# Designing a minibinder against a soluble ligand binding domain-containing protein

The target is a soluble ligand binding domain-containing protein from Actinomycetota.

Target sequence: MTETQTEIPKGSYAAGERVKLPAGAEPPFTVFINGIEQPKGSYRIEGGEIHFGRPIVKEKVGMSRWLAMYLGLFGTYRKNETIDLQFSRGGKVDLRSDLPVIPYAEGEAP

Starting binder sequence: NGEIRELTDEELQNLLMEFRRLGNEKESPEYYFIFKVLELAFEKGVPVILSKKFSEKEIIKYAYKLARKYFPKEYREYLKIVQ

A model of the two together, with the target as the first chain:
């Protein structure tokens, strides 16, 4: 598959490619992007981090998602990928929503 | 089965992900709000009492009742956005 950079809408940016695991998080892990469970082969868990191997896309403006929808900009102006994680902690299934993406170092962004 | 009962933590977590997905697919502020309500219920330990046979619309109706009762501030904020 050839890479192309035409897929990031102008209202969005590449935020990073990694997310920290929550403290005490243990397998099994289930990673969701925008509520869609990700195949195990699409990411790697290493060094207390989830590595996606591709840019995770975030909206540039801090406008609430609800307000942005009413301005009619969804799907054509902005794209936002929200990462949620299901994991084990203390023998219980737990969930952390909207995990922050570890930012690229300055000059490292694709 | 179809019995109305308190969802387990795992069942509620799965429902949260379903509403996150639906909100994104439909680009719907309503679905995002239902996600927020169920997320708050999960975080604060408010029981979510549903049937597995509830339709999407029935779950939405229930979530509005939950929001009005337990999260009235968040409900008012949502109404300001969608009116």
């Amino acid at each position: 598959m050839t890479e192309t950079q035409t897929e990031i809408p102008k209202g969005s940016y590449a935020a990073g490619e990694r997310v920290k695991l929550p403290a005490g998080a243990e397998p099994p892990f289930t990673v969701f992007i925008n509520g869609i469970e990700q195949p195990k082969g699409s990411y790697r868990i290493e060094g207390g981090e989830i590595h996606f191997g591709r840019p995770i896309v975030k909206e540039k403006v801090g406008m609430s998602r609800w307000l942005a929808m009413y301005l009619g900009l969804f799907g054509t102006y902005r794209k936002n990928e929200t990462i949620d994680l299901q994991f084990s902690r203390g023998g219980k299934v737990d969930l952390r929503s909207d995990l922050p993406v570890i930012p690229y170092a300055e000059g490292e962004a694709p | 089965n179809g019995e109305i009962r308190e969802l387990t933590d795992e069942e509620l977590q799965n429902l949260l992900m379903e509403f996150r997905r639906l909100g994104n697919e439909k680009e719907s502020p309503e679905y995002y709000f239902i996600f927020k309500v169920l997320e708050l219920a999960f975080e604060k330990g408010v029981p979510v009492i549903l049937s597995k046979k509830f339709s999407e619309k029935e779950i939405i109706k229930y979530a509005y009742k939950l929001a009005r009762k337990y999260f009235p501030k968040e409900y008012r904020e949502y109404l300001k956005i969608v009116q």

Every structure and outcome here is computed rather than measured.

## Helix 1 and the outlying contacts

Trial 1. Binder M17, in helix 1, rests against target F32, D84 and L95. What does M17F do?

Result: Predicted binding is far weaker, and the starting design remains the incumbent, the best so far. The variant cannot be placed reliably on the target. A rigid ring probably fits poorly where flexible methionine can bend.

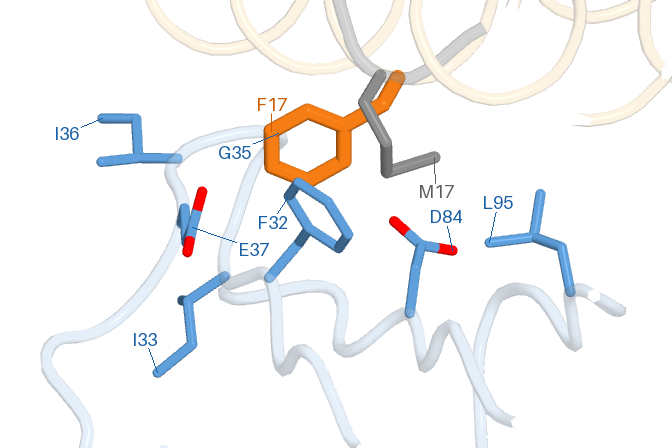
M17F overlaid on the earlier pose, with the old side chain gray, the new one orange and target residues, including F32, D84 and L95, blue. Only one of the repeated predictions is pictured each time, with dashes for its possible hydrogen bonds; the text follows the consensus of the predictions, so the two can differ.

Trial 2. Binder E10, in helix 1, only grazes target Q86 and V93. How does E10Y fare?

Result: The replacement is predicted to stabilize the complex and joins the incumbent. Y10 lies against both strand residues, suggesting that its broad ring covers surface that glutamate leaves open.

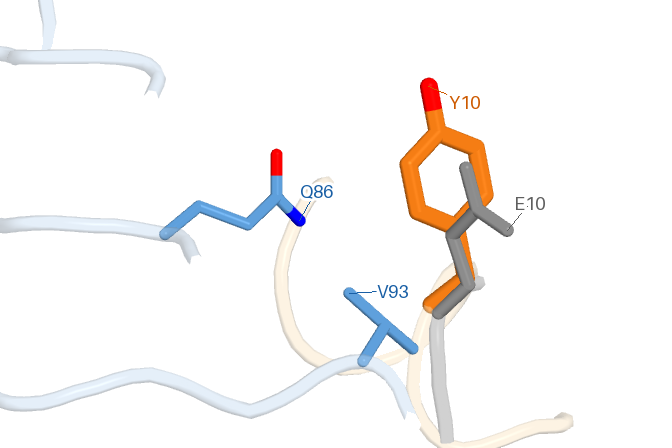
E10Y beside target Q86 and V93.

Trial 3. Binder I81, in helix 4, contacts target W66 and L67. What follows from I81Y?

Result: The variant is far inferior by the score and is dropped. No dependable binding arrangement emerges. This hydrophobic spot may lack room for a larger side chain with a polar tip.

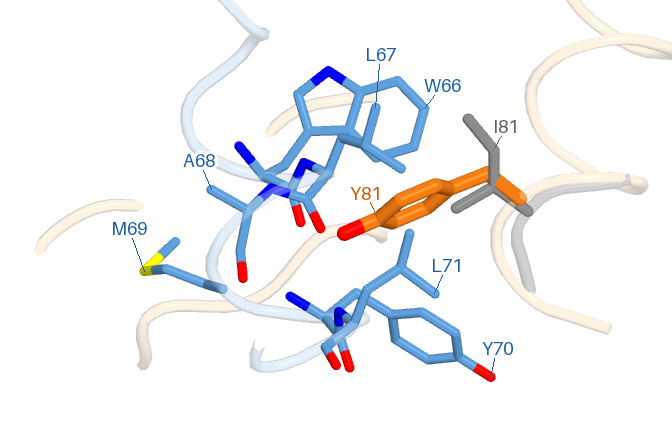
I81Y overlaid on the earlier pose, near target W66, L67, M69 and Y70.

## Polar side chains facing the target's strands

Trial 4. Binder E39, in helix 2, hydrogen-bonds to target S97. What is the effect of E39A?

Result: It is predicted to destabilize the complex greatly, so E39 stays. The binder's placement becomes uncertain, plausibly because alanine's methyl group cannot hydrogen-bond to the serine.

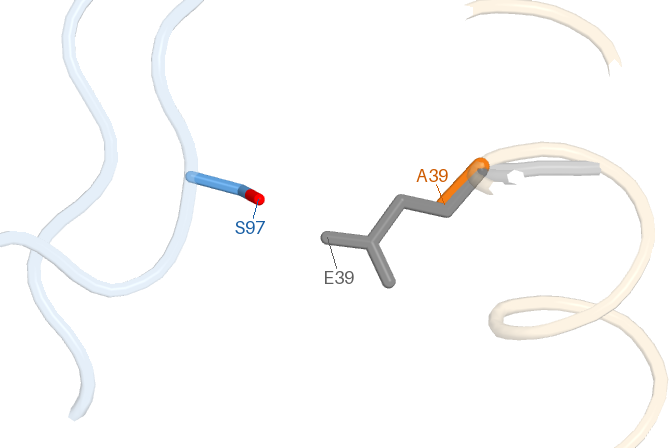
E39A overlaid on the earlier pose, near target S97.

Trial 5. Binder R20, in helix 1, forms a salt bridge with target D84 and lies against N34, G35 and T82. How does R20V compare?

Result: Predicted binding is much weaker, and the incumbent stands. No trustworthy model of the complex results. Short, uncharged valine presumably gives up both the reach and the charge that suit D84.

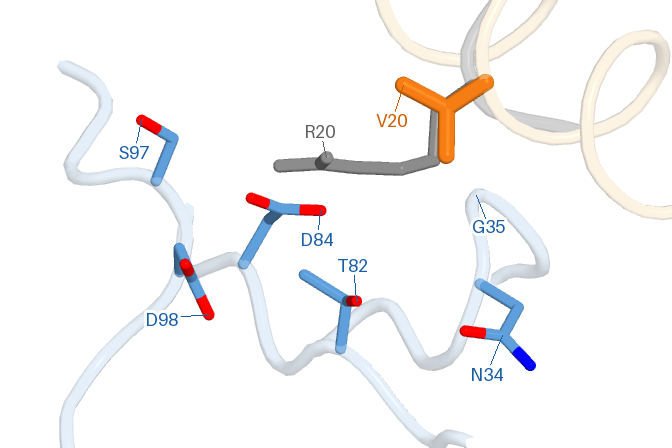
R20V overlaid on the earlier pose, near target N34, G35, T82 and D84.

Trial 6. What happens when E39R reverses the charge of the binder residue bonded to target S97?

Result: By the score, this variant is far inferior, and E39 is retained. Its position on the target is unreliable, so contacts cannot explain the loss. Arginine's length or charge may be awkward in this particular design.

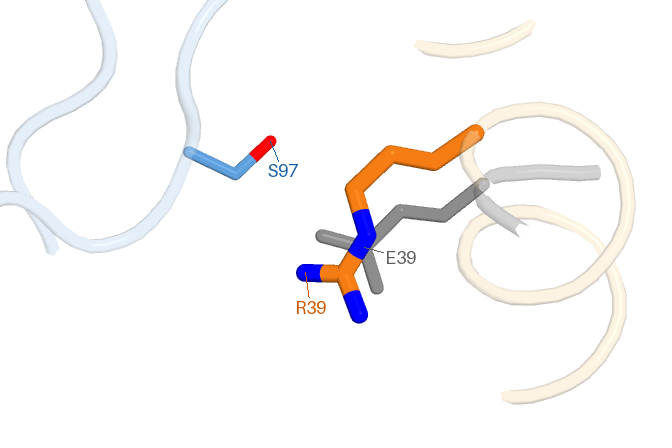
E39R beside target S97.

Trial 7. Binder Q13, in helix 1, hydrogen-bonds to target Q86 and the V93 backbone while touching V93, D94 and L95. What does Q13V do?

Result: Predicted binding is stronger, and V13 is carried forward. It loses both hydrogen bonds and nestles against target F32 and L95. Elsewhere, binder D9 meets target V93, binder F42 meets target D94, and binder N24 hydrogen-bonds to target N34. A compact nonpolar group probably suits this hydrophobic patch better than an amide, which must shed water to bind.

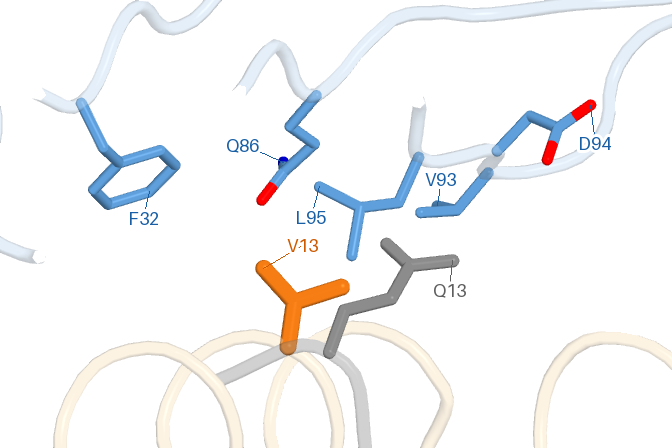
Q13V among target F32, Q86, V93, D94 and L95.

Trial 8. Binder N24, in helix 1, hydrogen-bonds to target loop residue N34. How does N24K fare?

Result: Superior by the score, this variant becomes the incumbent. K24 leans on target N34 and hydrogen-bonds to T82 and the N80 backbone, while binder E27 gains contact with target R78. Lysine's length likely brings it to acceptors beyond asparagine's reach.

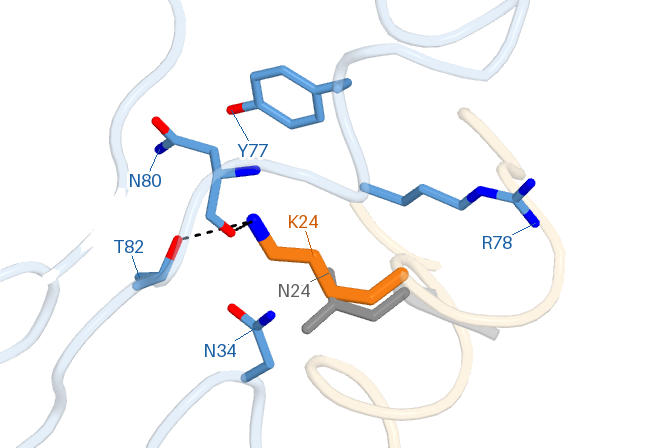
N24K, with the old binder overlaid on the new pose, near target N34, R78, N80 and T82.

## The middle of helix 1 and neighboring helix 2

Trial 9. Binder M17 touches target F32, G35, D84 and L95. In binder helix 2, F35 brushes target S97 and E39 hydrogen-bonds to it. What comes of M17Q + F35R + E39Q?

Result: The combination is predicted to destabilize the complex severely and is discarded. No reliable arrangement is found. Putting a polar amide against F32 and L95 may contribute, but the three effects cannot be separated.

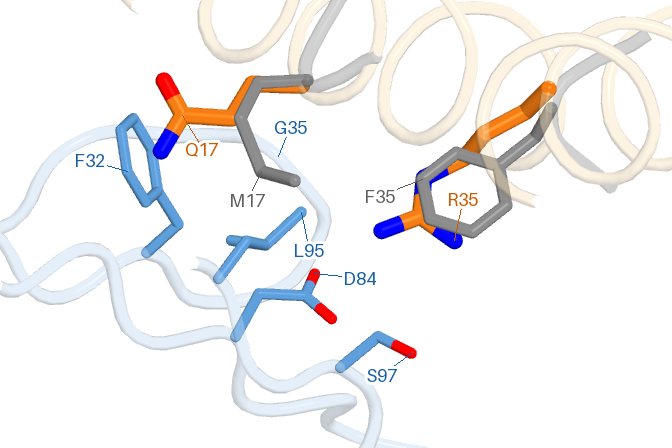
M17Q + F35R overlaid on the earlier pose, near target F32, D84, L95 and S97.

Trial 10. Binder P29, in helix 2, sits against L73 in a target helix. What is the effect of P29I?

Result: Predicted binding is essentially unchanged, and the incumbent keeps P29. I29 only skims L73, so the larger side chain apparently adds little useful packing here.

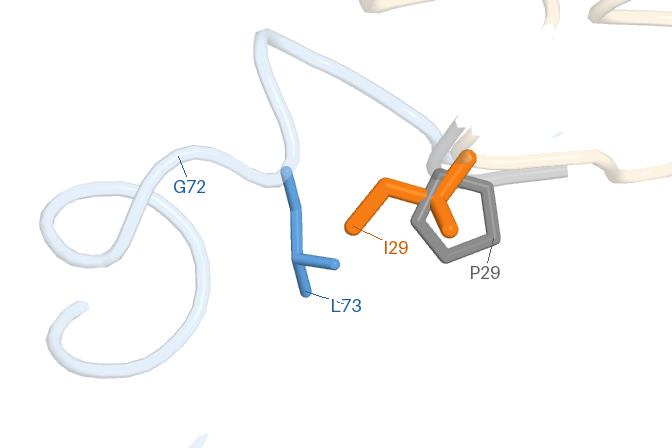
P29I beside target G72 and L73.

Trial 11. Binder R20 pairs with target D84 and contacts N34, G35 and T82. How does R20K compare?

Result: It is inferior by the score, so R20 stays. K20 keeps the salt bridge and the G35 contact and hydrogen-bonds to T82, but leaves N34. Binder K24 loses its own bond to T82, while binder L16 and F42 gain contacts with target L95 and V93, respectively. Charge seems to do only part of the job, with arginine's broad, flat tip fitting better.

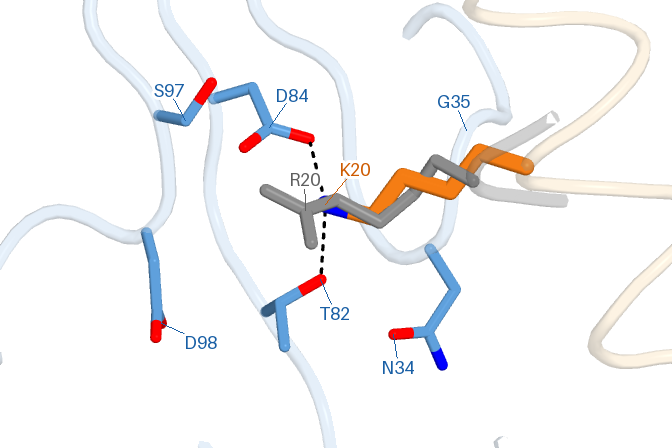
R20K among target N34, G35, T82 and D84.

Trial 12. With Y10, V13 and K24 in place, binder M17 contacts target F32, G35, D84 and L95. What does M17F do in this setting?

Result: Predicted binding is again far weaker, and M17 remains. The binder finds no convincing position, suggesting that the nearby replacements have not made room for a ring.

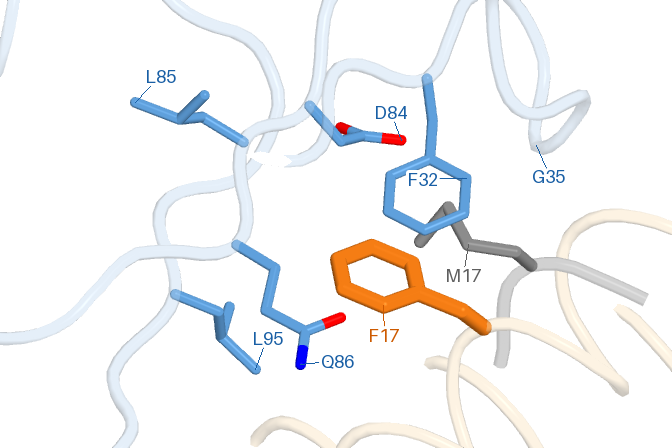
M17F among target F32, G35, D84 and L95.

Trial 13. What follows when R20T changes the binder residue that spans target N34, G35, T82 and D84?

Result: The variant is far inferior by the score and is set aside. T20 still touches N34 and G35 but loses T82 and the salt bridge. The binder shifts, bringing its Y32 against target R65 and M69 and its F35 against R65. Binder K24 loses its bond to T82, and binder E27 leaves target R78. As with valine, a short neutral side chain seems unable to anchor this spot.

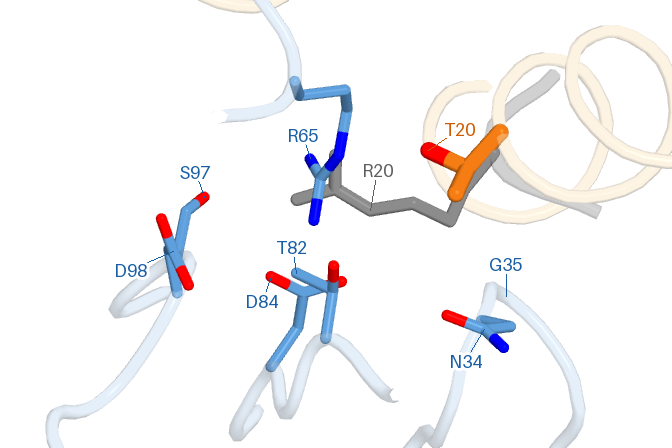
R20T with target N34, G35, R65, T82 and D84.

Trial 14. Binder M17 still lies among target F32, G35, D84 and L95. How does M17D fare?

Result: This replacement is predicted to destabilize the complex greatly, leaving the incumbent unchanged. The modelled placement is unreliable. Aspartate probably sacrifices hydrophobic packing while bringing a negative charge near D84.

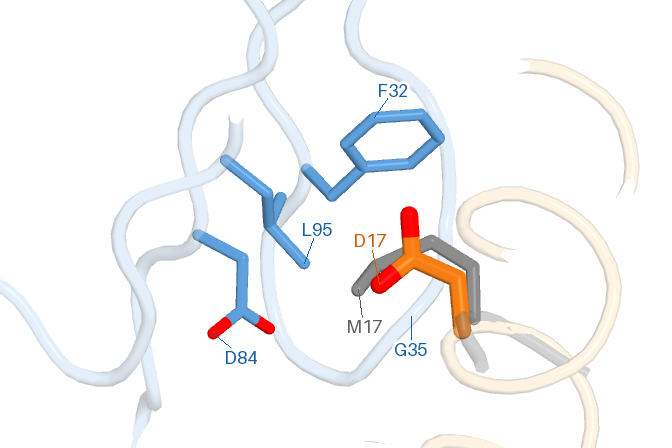
M17D overlaid on the earlier pose, near target F32, G35, D84 and L95.

## Helix 2 and the surrounding surface

Trial 15. In binder helix 2, P29 contacts target L73 and Y32 grazes target Y77, while binder loop residue K52 has no consistent target partner. What does P29I + Y32D + K52L do?

Result: Predicted binding is stronger, and all three replacements enter the incumbent. I29 rests on target Y70 and F74, D32 hydrogen-bonds to Y70 and touches F74, and L52 still lacks a steady partner. Binder K24 gains a bond to the target R78 backbone, and binder F35 and E74 meet target S97 and L73, respectively. Binder E27 loses a salt bridge with R78. A closer fit to the aromatic pair may explain the gain. P29I alone makes little difference, but no single replacement can be credited.

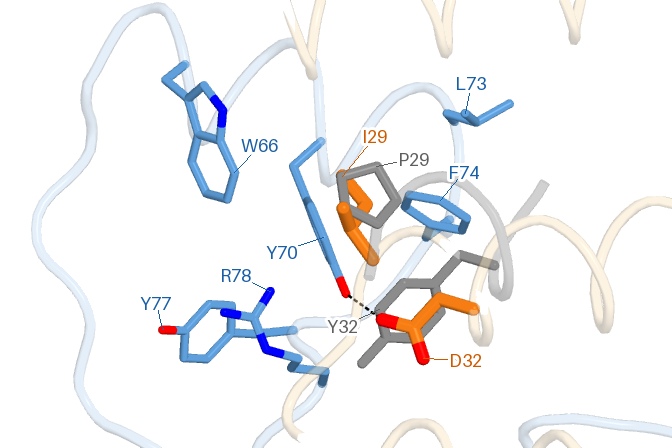
P29I + Y32D near target Y70, L73, F74 and Y77.

Trial 16. Binder E39 retains its hydrogen bond to target S97. What is the effect of E39H?

Result: The two designs are about level by the score, and E39 stays. H39 hydrogen-bonds to S97 and rests against it, while binder K36 gains a bond to the target L73 backbone. In this design, a negative charge appears unnecessary at position 39.

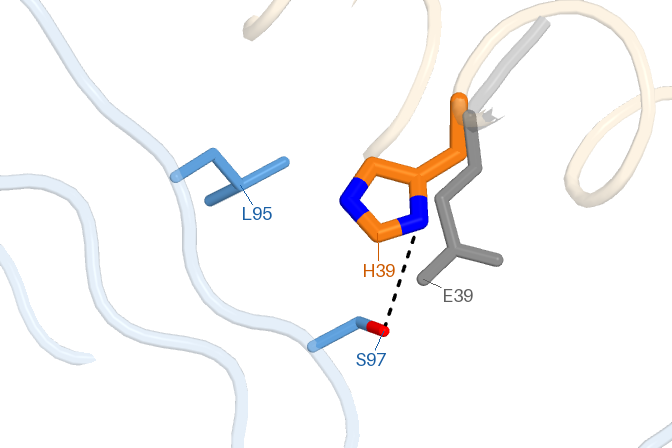
E39H beside target L95 and S97.

Trial 17. Binder K24 touches target N34 and R78 and hydrogen-bonds to T82 and the R78 and N80 backbones. Binder E39 bonds to target S97, and binder E74, in helix 4, touches target L73. How does K24R + E39R + E74R compare?

Result: Predicted binding is weaker, and the incumbent stands. R24 keeps only the N34 contact, and R74 has no lasting partner. R39 bonds to S97, and both it and binder R20 form salt bridges with target D98. Binder F42 gains target V93, but binder V13, E27 and I29 lose target L95, R78 and Y70, respectively. Losing lysine's hydrogen bonds may outweigh the new bridges, though E39R alone does poorly in an earlier design and the cause is not isolated.

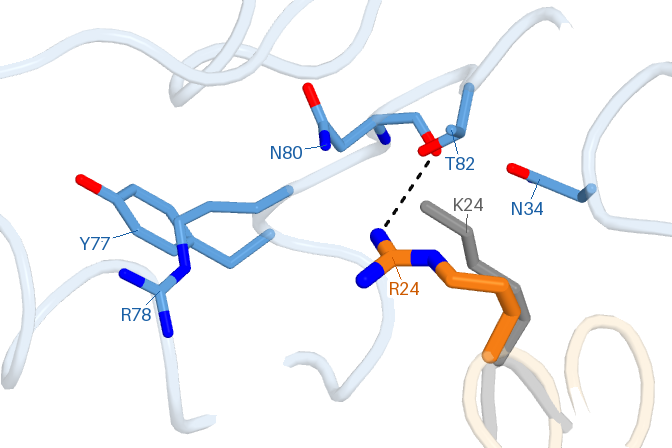
K24R near target N34, R78, N80 and T82.

## The whole interface

The best design comes from trial 15 and carries E10Y + Q13V + N24K + P29I + Y32D + K52L. Its predicted binding is far stronger than the starting design's, and its interface is modelled with confidence.

Final binder sequence: NGEIRELTDYELVNLLMEFRRLGKEKESIEYDFIFKVLELAFEKGVPVILSLKFSEKEIIKYAYKLARKYFPKEYREYLKIVQ

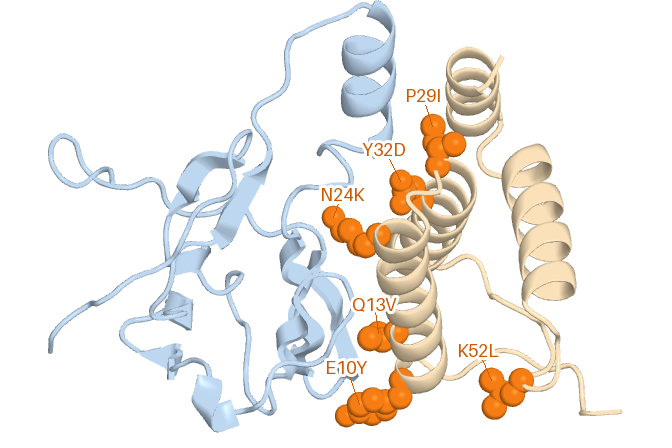
The final complex, with the target pale blue, the binder pale orange and side chains that differ from the start as orange spheres.

The predictions favor a binder whose helix 1 combines nonpolar packing with long polar side chains. They prefer tyrosine at 10 against target Q86 and V93, with compact valine at 13 and flexible methionine at 17 against target F32 and L95. Arginine at 20 pairs with target D84, and lysine at 24 reaches target T82 and the adjoining loop backbone.

On binder helix 2, they favor a hydrogen-bonding partner for target S97 at 39, where glutamate and histidine perform similarly. Binder I29 and D32 against target Y70 and F74 are supported only as part of a set with L52. On helix 4, I81 suits the hydrophobic surface around target W66.

The predictions argue against phenylalanine or aspartate at binder position 17, short neutral residues at 20, alanine or arginine at 39, and tyrosine at 81. Even lysine at 20, which preserves the salt bridge, falls short of arginine.